Student: The target is a lysozyme inhibitor LprI family protein from Pseudomonadota: MKSLVIAAVLTLATPLSYAASFDCQKASSSVEKAICSNPTLGKLDEALAENYRYMMASNIGDGARKDLRQTQRAWVAKRNKCADGACIEAAYRSRVDDVCDYPVISGIHPNCTSSDEIK

The starting nanobody is: QVQLQESGGGLVQPGGSLRLSCAASGRTDGIVAMSWFRQAPGKEREFVAVALVRSGKTFYADSVQGRFTVSRDDAKNTVYLQMNSLKPEDTAVYYCAILARLPNGLYYSYWGQGTQVTVSS

Predicted complex (target, then binder):
Amino acid sequence: MKSLVIAAVLTLATPLSYAASFDCQKASSSVEKAICSNPTLGKLDEALAENYRYMMASNIGDGARKDLRQTQRAWVAKRNKCADGACIEAAYRSRVDDVCDYPVISGIHPNCTSSDEIK
Amino acid sequence: QVQLQESGGGLVQPGGSLRLSCAASGRTDGIVAMSWFRQAPGKEREFVAVALVRSGKTFYADSVQGRFTVSRDDAKNTVYLQMNSLKPEDTAVYYCAILARLPNGLYYSYWGQGTQVTVSS
């Protein structure tokens, strides 16, 4: 009976961040605030961060790794110029899928999250 | 199903050039990248170059960077490998391969039969 009352497990699930790629407590721009306040955008940010991490940990080759890093920085700059949530969402959905298109040159390609999985 | 046919291999002197072609036929939806690999006698198959379909970006193994150029003709579903400044260590069977998106992930699912490149005086 007391083990069921230890549903304090529920308390661990609620205070987690709404974005994985930046600290929402430090969000200062309208774009960052929109991501932090919209659950769908937060999930897209988590998926992108996870896919990026998988690809960077894979053997994609040094040229592709450099390109992935550089294009991610450029993509963040582009996302930050969005005027509204629809622009932000479209940017995320495209990038979540694009990041996983990098070919693994040896080993197994990671099983990435598709943007279609995020509602 | 995709079928791949390589061509353009042959014998060339050091410093020479060759252009390989790989034509894809059949169902080409779901293609993520078109790649070149090579295998020299007694060695493991190794990556040479890749052209990503969606972005058009290209990447190369360090050993061929600056000497080889991969390109695609979208209308013909064909990938090319322009090989310049060839060296004896480039001698290998060259394979075209397609990285395809399947329900359970991305795989090099389709391979050509290979074309021999020999760099020798």

Tutor: All structures and effects on binding here come from computed models of the complex rather than from measurements.

Student: With each chain numbered sequentially, the first trial is R54→Y in the binder's CDR2. What happens?

Tutor: R54 forms a salt bridge with target D98 and a hydrogen bond with target S94. The change is predicted to diminish binding, and the variant cannot be placed reliably. Tyrosine lacks a positive charge, so losing the salt bridge is a plausible cause.

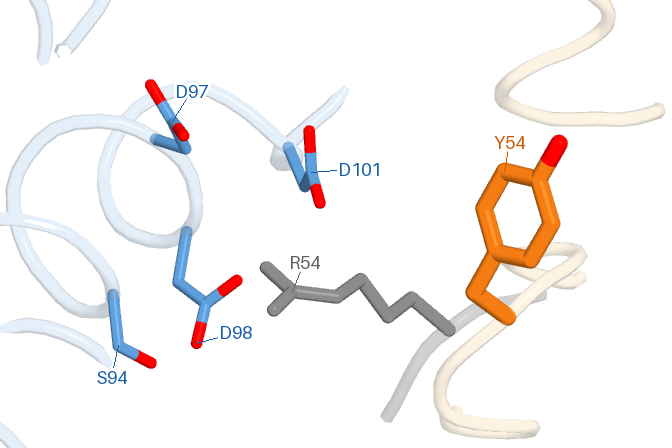
R54→Y near target S94, D97, D98 and D101, with the old side chain gray, the new one orange and the target blue. Only one of the repeated predictions is pictured each time, with dashes for its possible hydrogen bonds; only those that persist from model to model count as bonds in the text.

Student: The starting design stays as the parent, then. How about L52→W/R54→S/F59→Y, all in CDR2?

Tutor: Besides R54, this replaces L52, which rests on target P103, and F59, which covers target G63, A64, D67 and Y102. The predicted effect is negative, with no dependable pose. Added bulk or lost charge could be responsible.

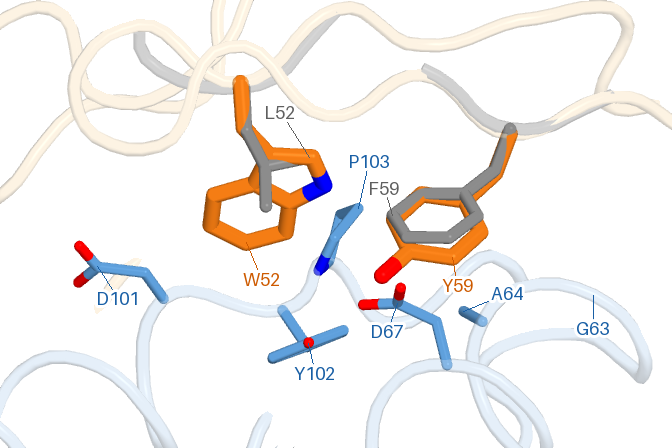
F59→Y and L52→W, overlaid on the parent's pose, with target G63, A64, D67, Y102 and P103.

Student: In CDR3, N104 only grazes target N111. What does N104→T do?

Tutor: Predicted binding is essentially unchanged, so the parent stays. Threonine finds no lasting partner, which suggests that the original contact matters little.

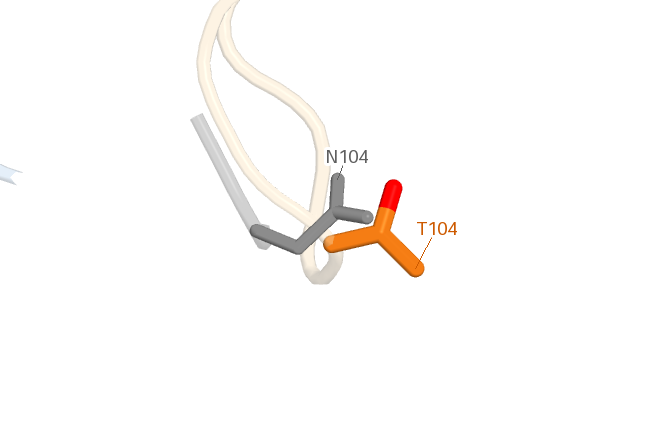
N104→T, with no target residue near enough to show.

Student: Next is V32→Q/K57→I/N104→Q. What do the first two residues touch?

Tutor: V32 in CDR1 lies against target D101, and K57 in CDR2 makes a salt bridge with target D67. The set is predicted to diminish binding and leaves the pose uncertain. Isoleucine cannot pair with aspartate's charge, although the glutamines may contribute too.

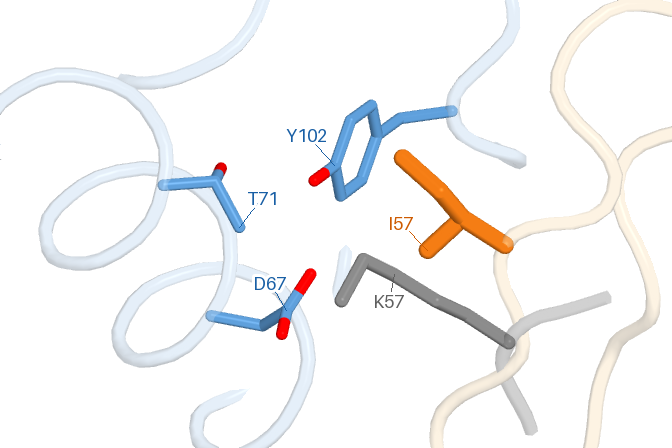
K57→I beside target D67, T71 and Y102.

Student: And R54→Y/K57→R/F59→M, at the residues facing target D98 and the helix around D67?

Tutor: The predicted effect is negative, and no trustworthy arrangement emerges. Arginine preserves the charge at 57, but R54→Y is already unfavorable alone and may be enough to explain this.

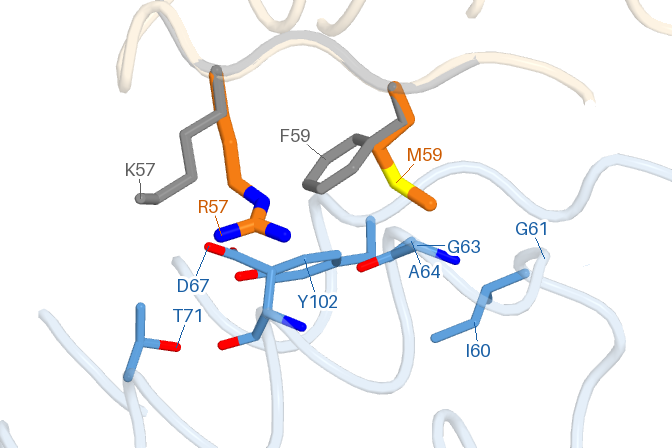
F59→M and K57→R, overlaid on the parent's pose, with target G63, A64, D67, T71 and Y102.

Student: What if R54→M alone replaces the partner of target S94 and D98?

Tutor: That is predicted to diminish binding, again without a reliable pose. Methionine is long and flexible but neutral, so reach alone seems unable to replace arginine's charged, hydrogen-bonding tip.

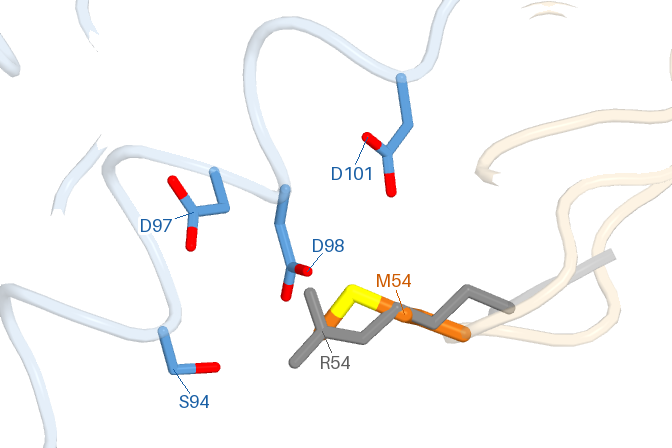
R54→M with target S94, D97, D98 and D101.

Student: Binder V50 and L52 touch target P103, while binder R101 pairs with target D101. How does V50→A/L52→Y/R101→Y fare?

Tutor: Its predicted effect is negative, and the new contacts are unresolved. Reshaping the nonpolar surface against the proline could hurt, as could removing a salt bridge.

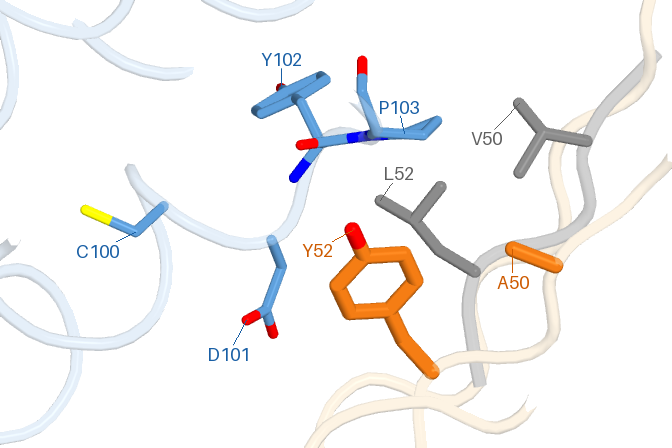
L52→Y and V50→A near target C100, D101, Y102 and P103.

Student: What about F59→Q by itself, where the ring meets target G63, A64, D67 and Y102?

Tutor: Binding is predicted to diminish, and the binder's placement becomes doubtful. Glycine and alanine leave a fairly flat patch of helix, which probably suits a broad nonpolar ring better than a flexible amide.

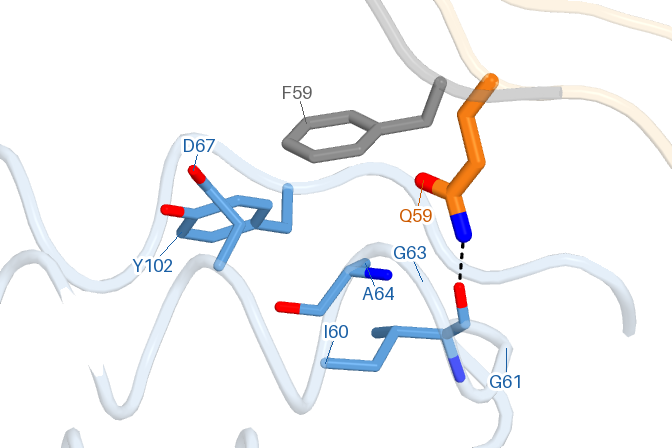
F59→Q facing target G63, A64, D67 and Y102.

Student: R54→K/F59→L/L106→F revisits the contacts with target D98 and that helix. What else is involved?

Tutor: L106 in CDR3 leans on target C100 and H109. Together the changes have a negative predicted effect, with no clear pose. Each preserves charge or nonpolar character, so shape may matter as well, though the trial cannot say where.

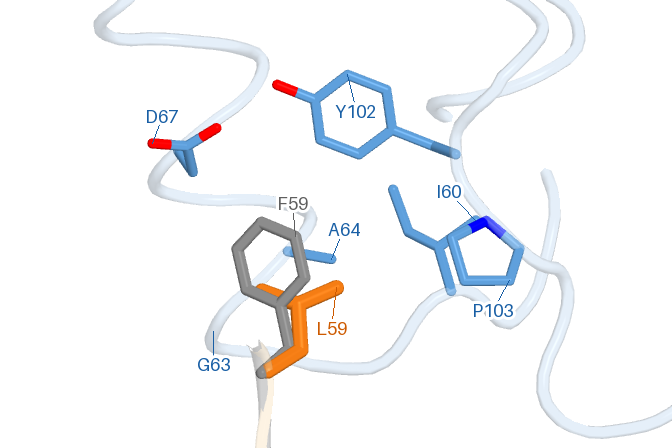
F59→L, overlaid on the parent's pose, with target G63, A64, D67 and Y102.

Student: Y108 in CDR3 just brushes target P103 and V104. What comes of Y108→K?

Tutor: It is predicted to boost binding greatly, and this variant becomes the parent. The lysine itself has no steady contact. Elsewhere, binder A33 gains target P103, framework F37 gains target I105, and L52 moves from target P103 to Y102. Binder F59 and L106 lose target Y102 and H109, respectively. Removing the ring may let the binder settle differently, or the charge may suit this acidic site, but no direct contact explains the gain.

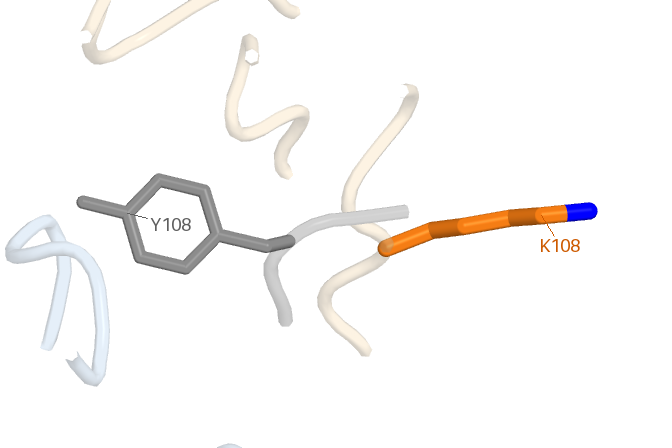
Y108→K, with the old binder overlaid on the new pose and no target residue near enough to show.

Student: On this parent, what does L52→Q/L99→Y/G105→K do?

Tutor: L52 now touches target Y102, L99 nestles among target Y102, P103 and H109, and G105 shares a backbone hydrogen bond with target C112. The predicted effect is strongly negative. Q52 bonds to the backbone of target D101, and K105 forms a salt bridge with target E117. However, the C112 bond disappears, Y99 misses Y102, and binder L106 and Y107 lose packing against target N111 and D101. The new polar links apparently cannot repay a disturbed CDR3 fit.

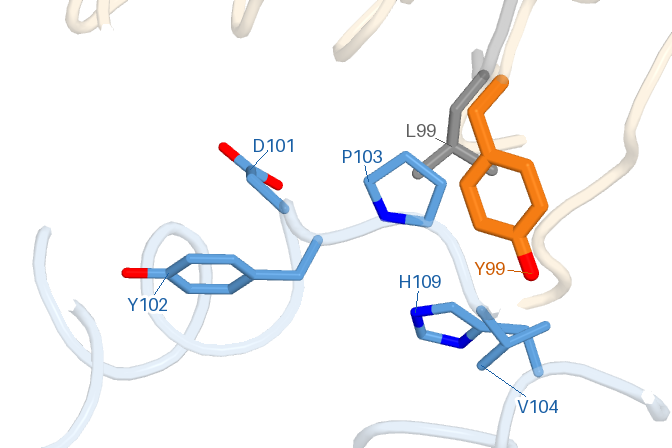
L99→Y among target D101, Y102, P103, V104 and H109.

Student: Then comes F59→K/L99→R/L106→N. F59 covers the target helix, L99 sits by target P103, and L106 touches target N111.

Tutor: This is predicted to diminish binding sharply. The pose shifts, K59 only skims the target, N106 has no stable partner, and framework F47 leaves target I105. R99 does hydrogen-bond to target H109 and the C100 backbone, but the loss of nonpolar packing probably outweighs that.

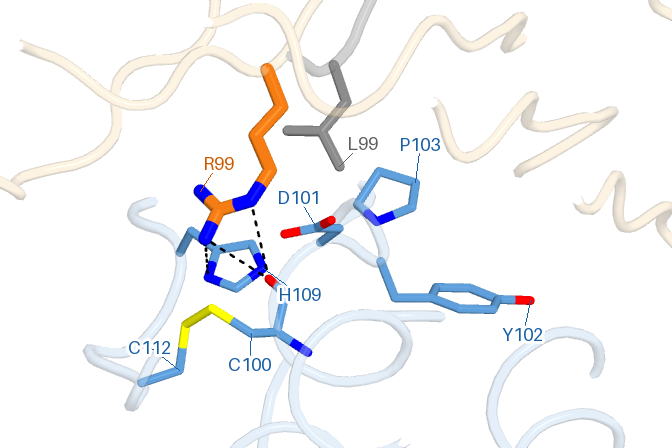
L99→R with target C100, D101, Y102, P103 and H109.

Student: In S55→T/L106→T/S109→D, neither serine has a regular contact, and L106 lies against target N111. What is the result?

Tutor: The predicted effect is positive, and all three changes join K108 in the new parent. T106 touches N111 only lightly, while T55 and D109 have no consistent partners. The contacts do not explain the improvement, and no single change can take the credit.

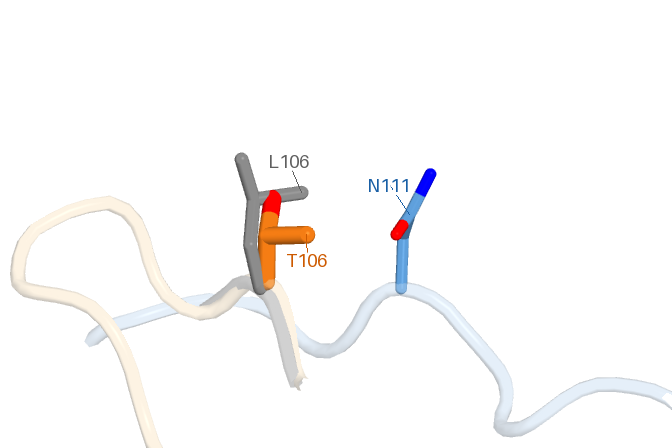
L106→T beside target N111.

Student: How does V32→T/T55→S/Y107→R compare with that parent?

Tutor: V32 touches target D101, and T55 has no steady partner. Y107 lies against target C100, D101, H109 and C112 and hydrogen-bonds to D101. Binding is predicted to diminish greatly. T32 keeps its contact and S55 gains none. R107 makes a salt bridge with target D101 and bonds to the D97 backbone, but loses C112, while binder R101 loses its own bond to that backbone. Arginine may fit less well than the ring, though the other changes cloud that reading.

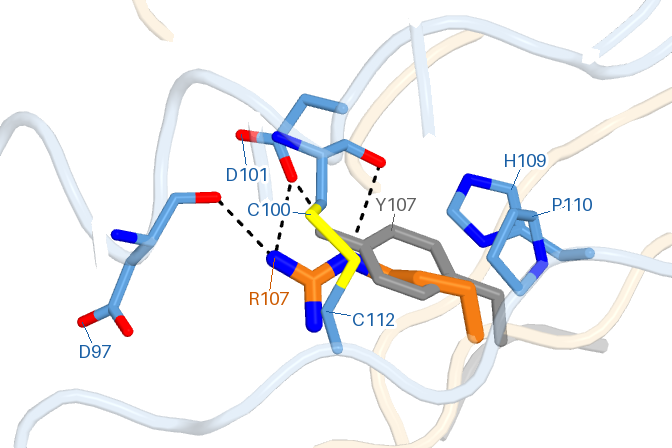
Y107→R among target D97, C100, D101, H109 and C112.

Student: What of K57→R/F59→A/Y107→K, which alters the partner of target D67, the ring on the helix and that same tyrosine?

Tutor: The predicted effect is large and negative. R57 keeps the D67 salt bridge and K107 forms one with target D101, yet the pose shifts. A59 reaches only D67, and framework F47 moves onto target G63 and A64. Charge pairs seem a poor substitute for the two aromatic surfaces.

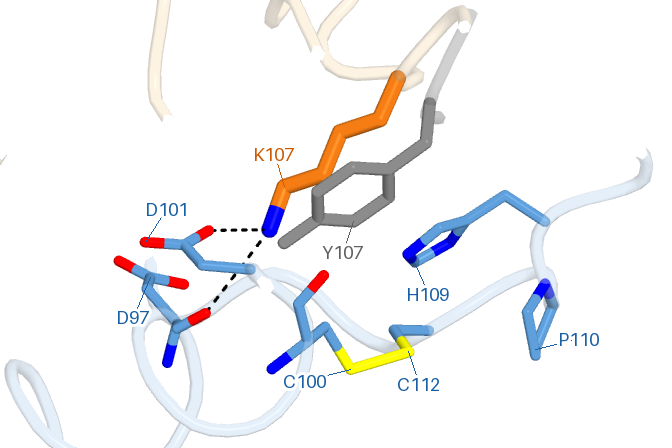
Y107→K with target D97, C100, D101, H109 and C112.

Student: And A100→E/R101→L/Y107→R? Binder A100 has no persistent contact, R101 now bonds to the backbone of target D97, and Y107 sits by target H109.

Tutor: That combination is predicted to diminish binding markedly. Neither E100 nor L101 engages the target. R107 pairs with target D101 and bonds to the D97 and C100 backbones, but binder F47 and L99 lose target I105 and Y102. Besides the missing ring, adding an acid may be unhelpful against an acidic site.

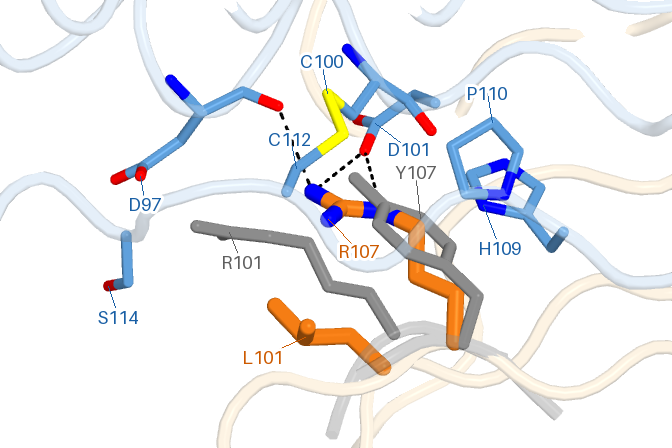
Y107→R and R101→L near target D97, C100, D101, H109 and C112.

Student: What does Y107→Q do alone, given the tyrosine's contacts with target C100, D101, H109 and C112?

Tutor: The predicted effect is negative. Glutamine retains only H109, and binder G105 loses its backbone bond to target C112. This isolates position 107 and suggests that tyrosine both fills the site and steadies the neighboring loop.

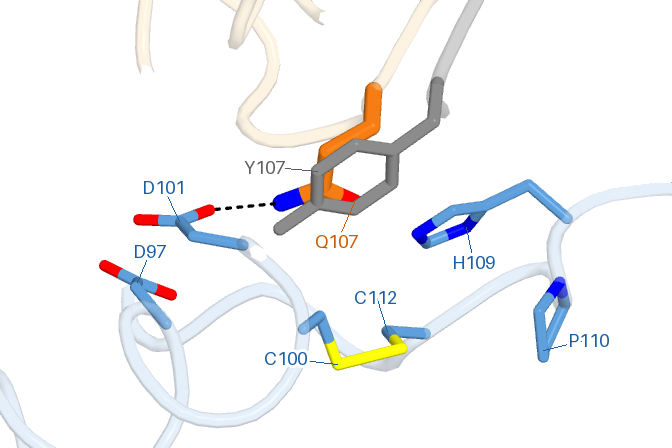
Y107→Q beside target C100, D101, H109 and C112.

Student: How about V32→T/N104→D/Y107→R? V32 and Y107 both meet target D101, and N104 now skims target C112, S114 and E117.

Tutor: Binding is predicted to diminish steeply. T32 still touches target D101 and R107 forms a salt bridge with it, but D104 has no steady contact. Binder R101 and G105 lose their bonds to the target backbone. Losing tyrosine is again a likely cause, perhaps compounded by repulsion between D104 and target E117.

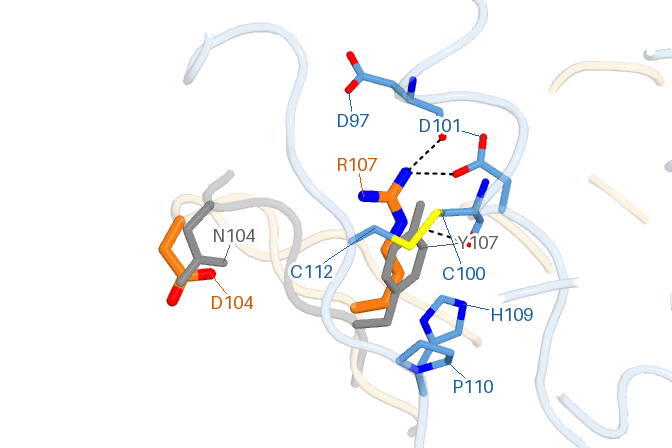
Y107→R and N104→D with target D97, C100, D101, H109 and C112.

Student: Which design comes out best overall?

Tutor: The one carrying S55→T/L106→T/Y108→K/S109→D, which has a confidently modelled interface and is predicted to bind far better than the start: QVQLQESGGGLVQPGGSLRLSCAASGRTDGIVAMSWFRQAPGKEREFVAVALVRTGKTFYADSVQGRFTVSRDDAKNTVYLQMNSLKPEDTAVYYCAILARLPNGTYKDYWGQGTQVTVSS

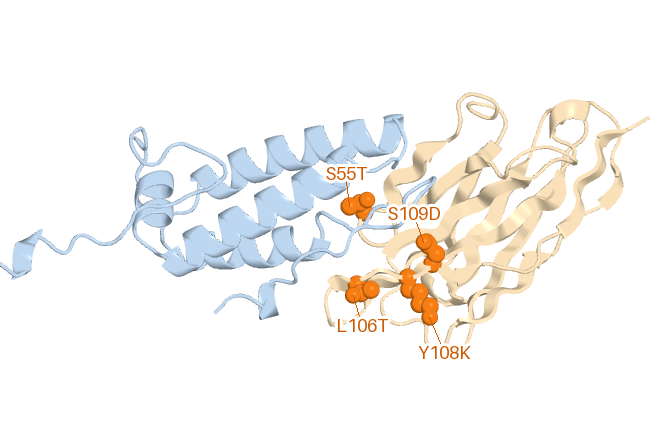
The final complex, with the target pale blue, the binder pale orange and the side chains that differ from the start as orange spheres.

Student: So what does this target want from a binder?

Tutor: The predictions favor nonpolar and aromatic cover for the target loop from C100 to C112. Binder Y107 supplies a ring and a hydrogen bond, L99 sits against target Y102, P103 and H109, and G105 provides a backbone link. Binder V32, A33, V50 and L52 extend that surface, with framework F37 and F47 on target I105, while F59 covers the helix at target G63 and A64.

They also favor binder R54 and K57 opposite target D98 and D67, and R101 against target D97. Single changes support keeping R54, F59 and Y107 and choosing lysine over tyrosine at 108. The other preferences, including T55, T106 and D109, rest on combined changes or modelled contacts.

The models disfavor removing the charge at 54 or trading the rings at 59 and 107 for polar or charged side chains, even when a new salt bridge forms. The predicted gains come from keeping that core and changing positions with little direct contact.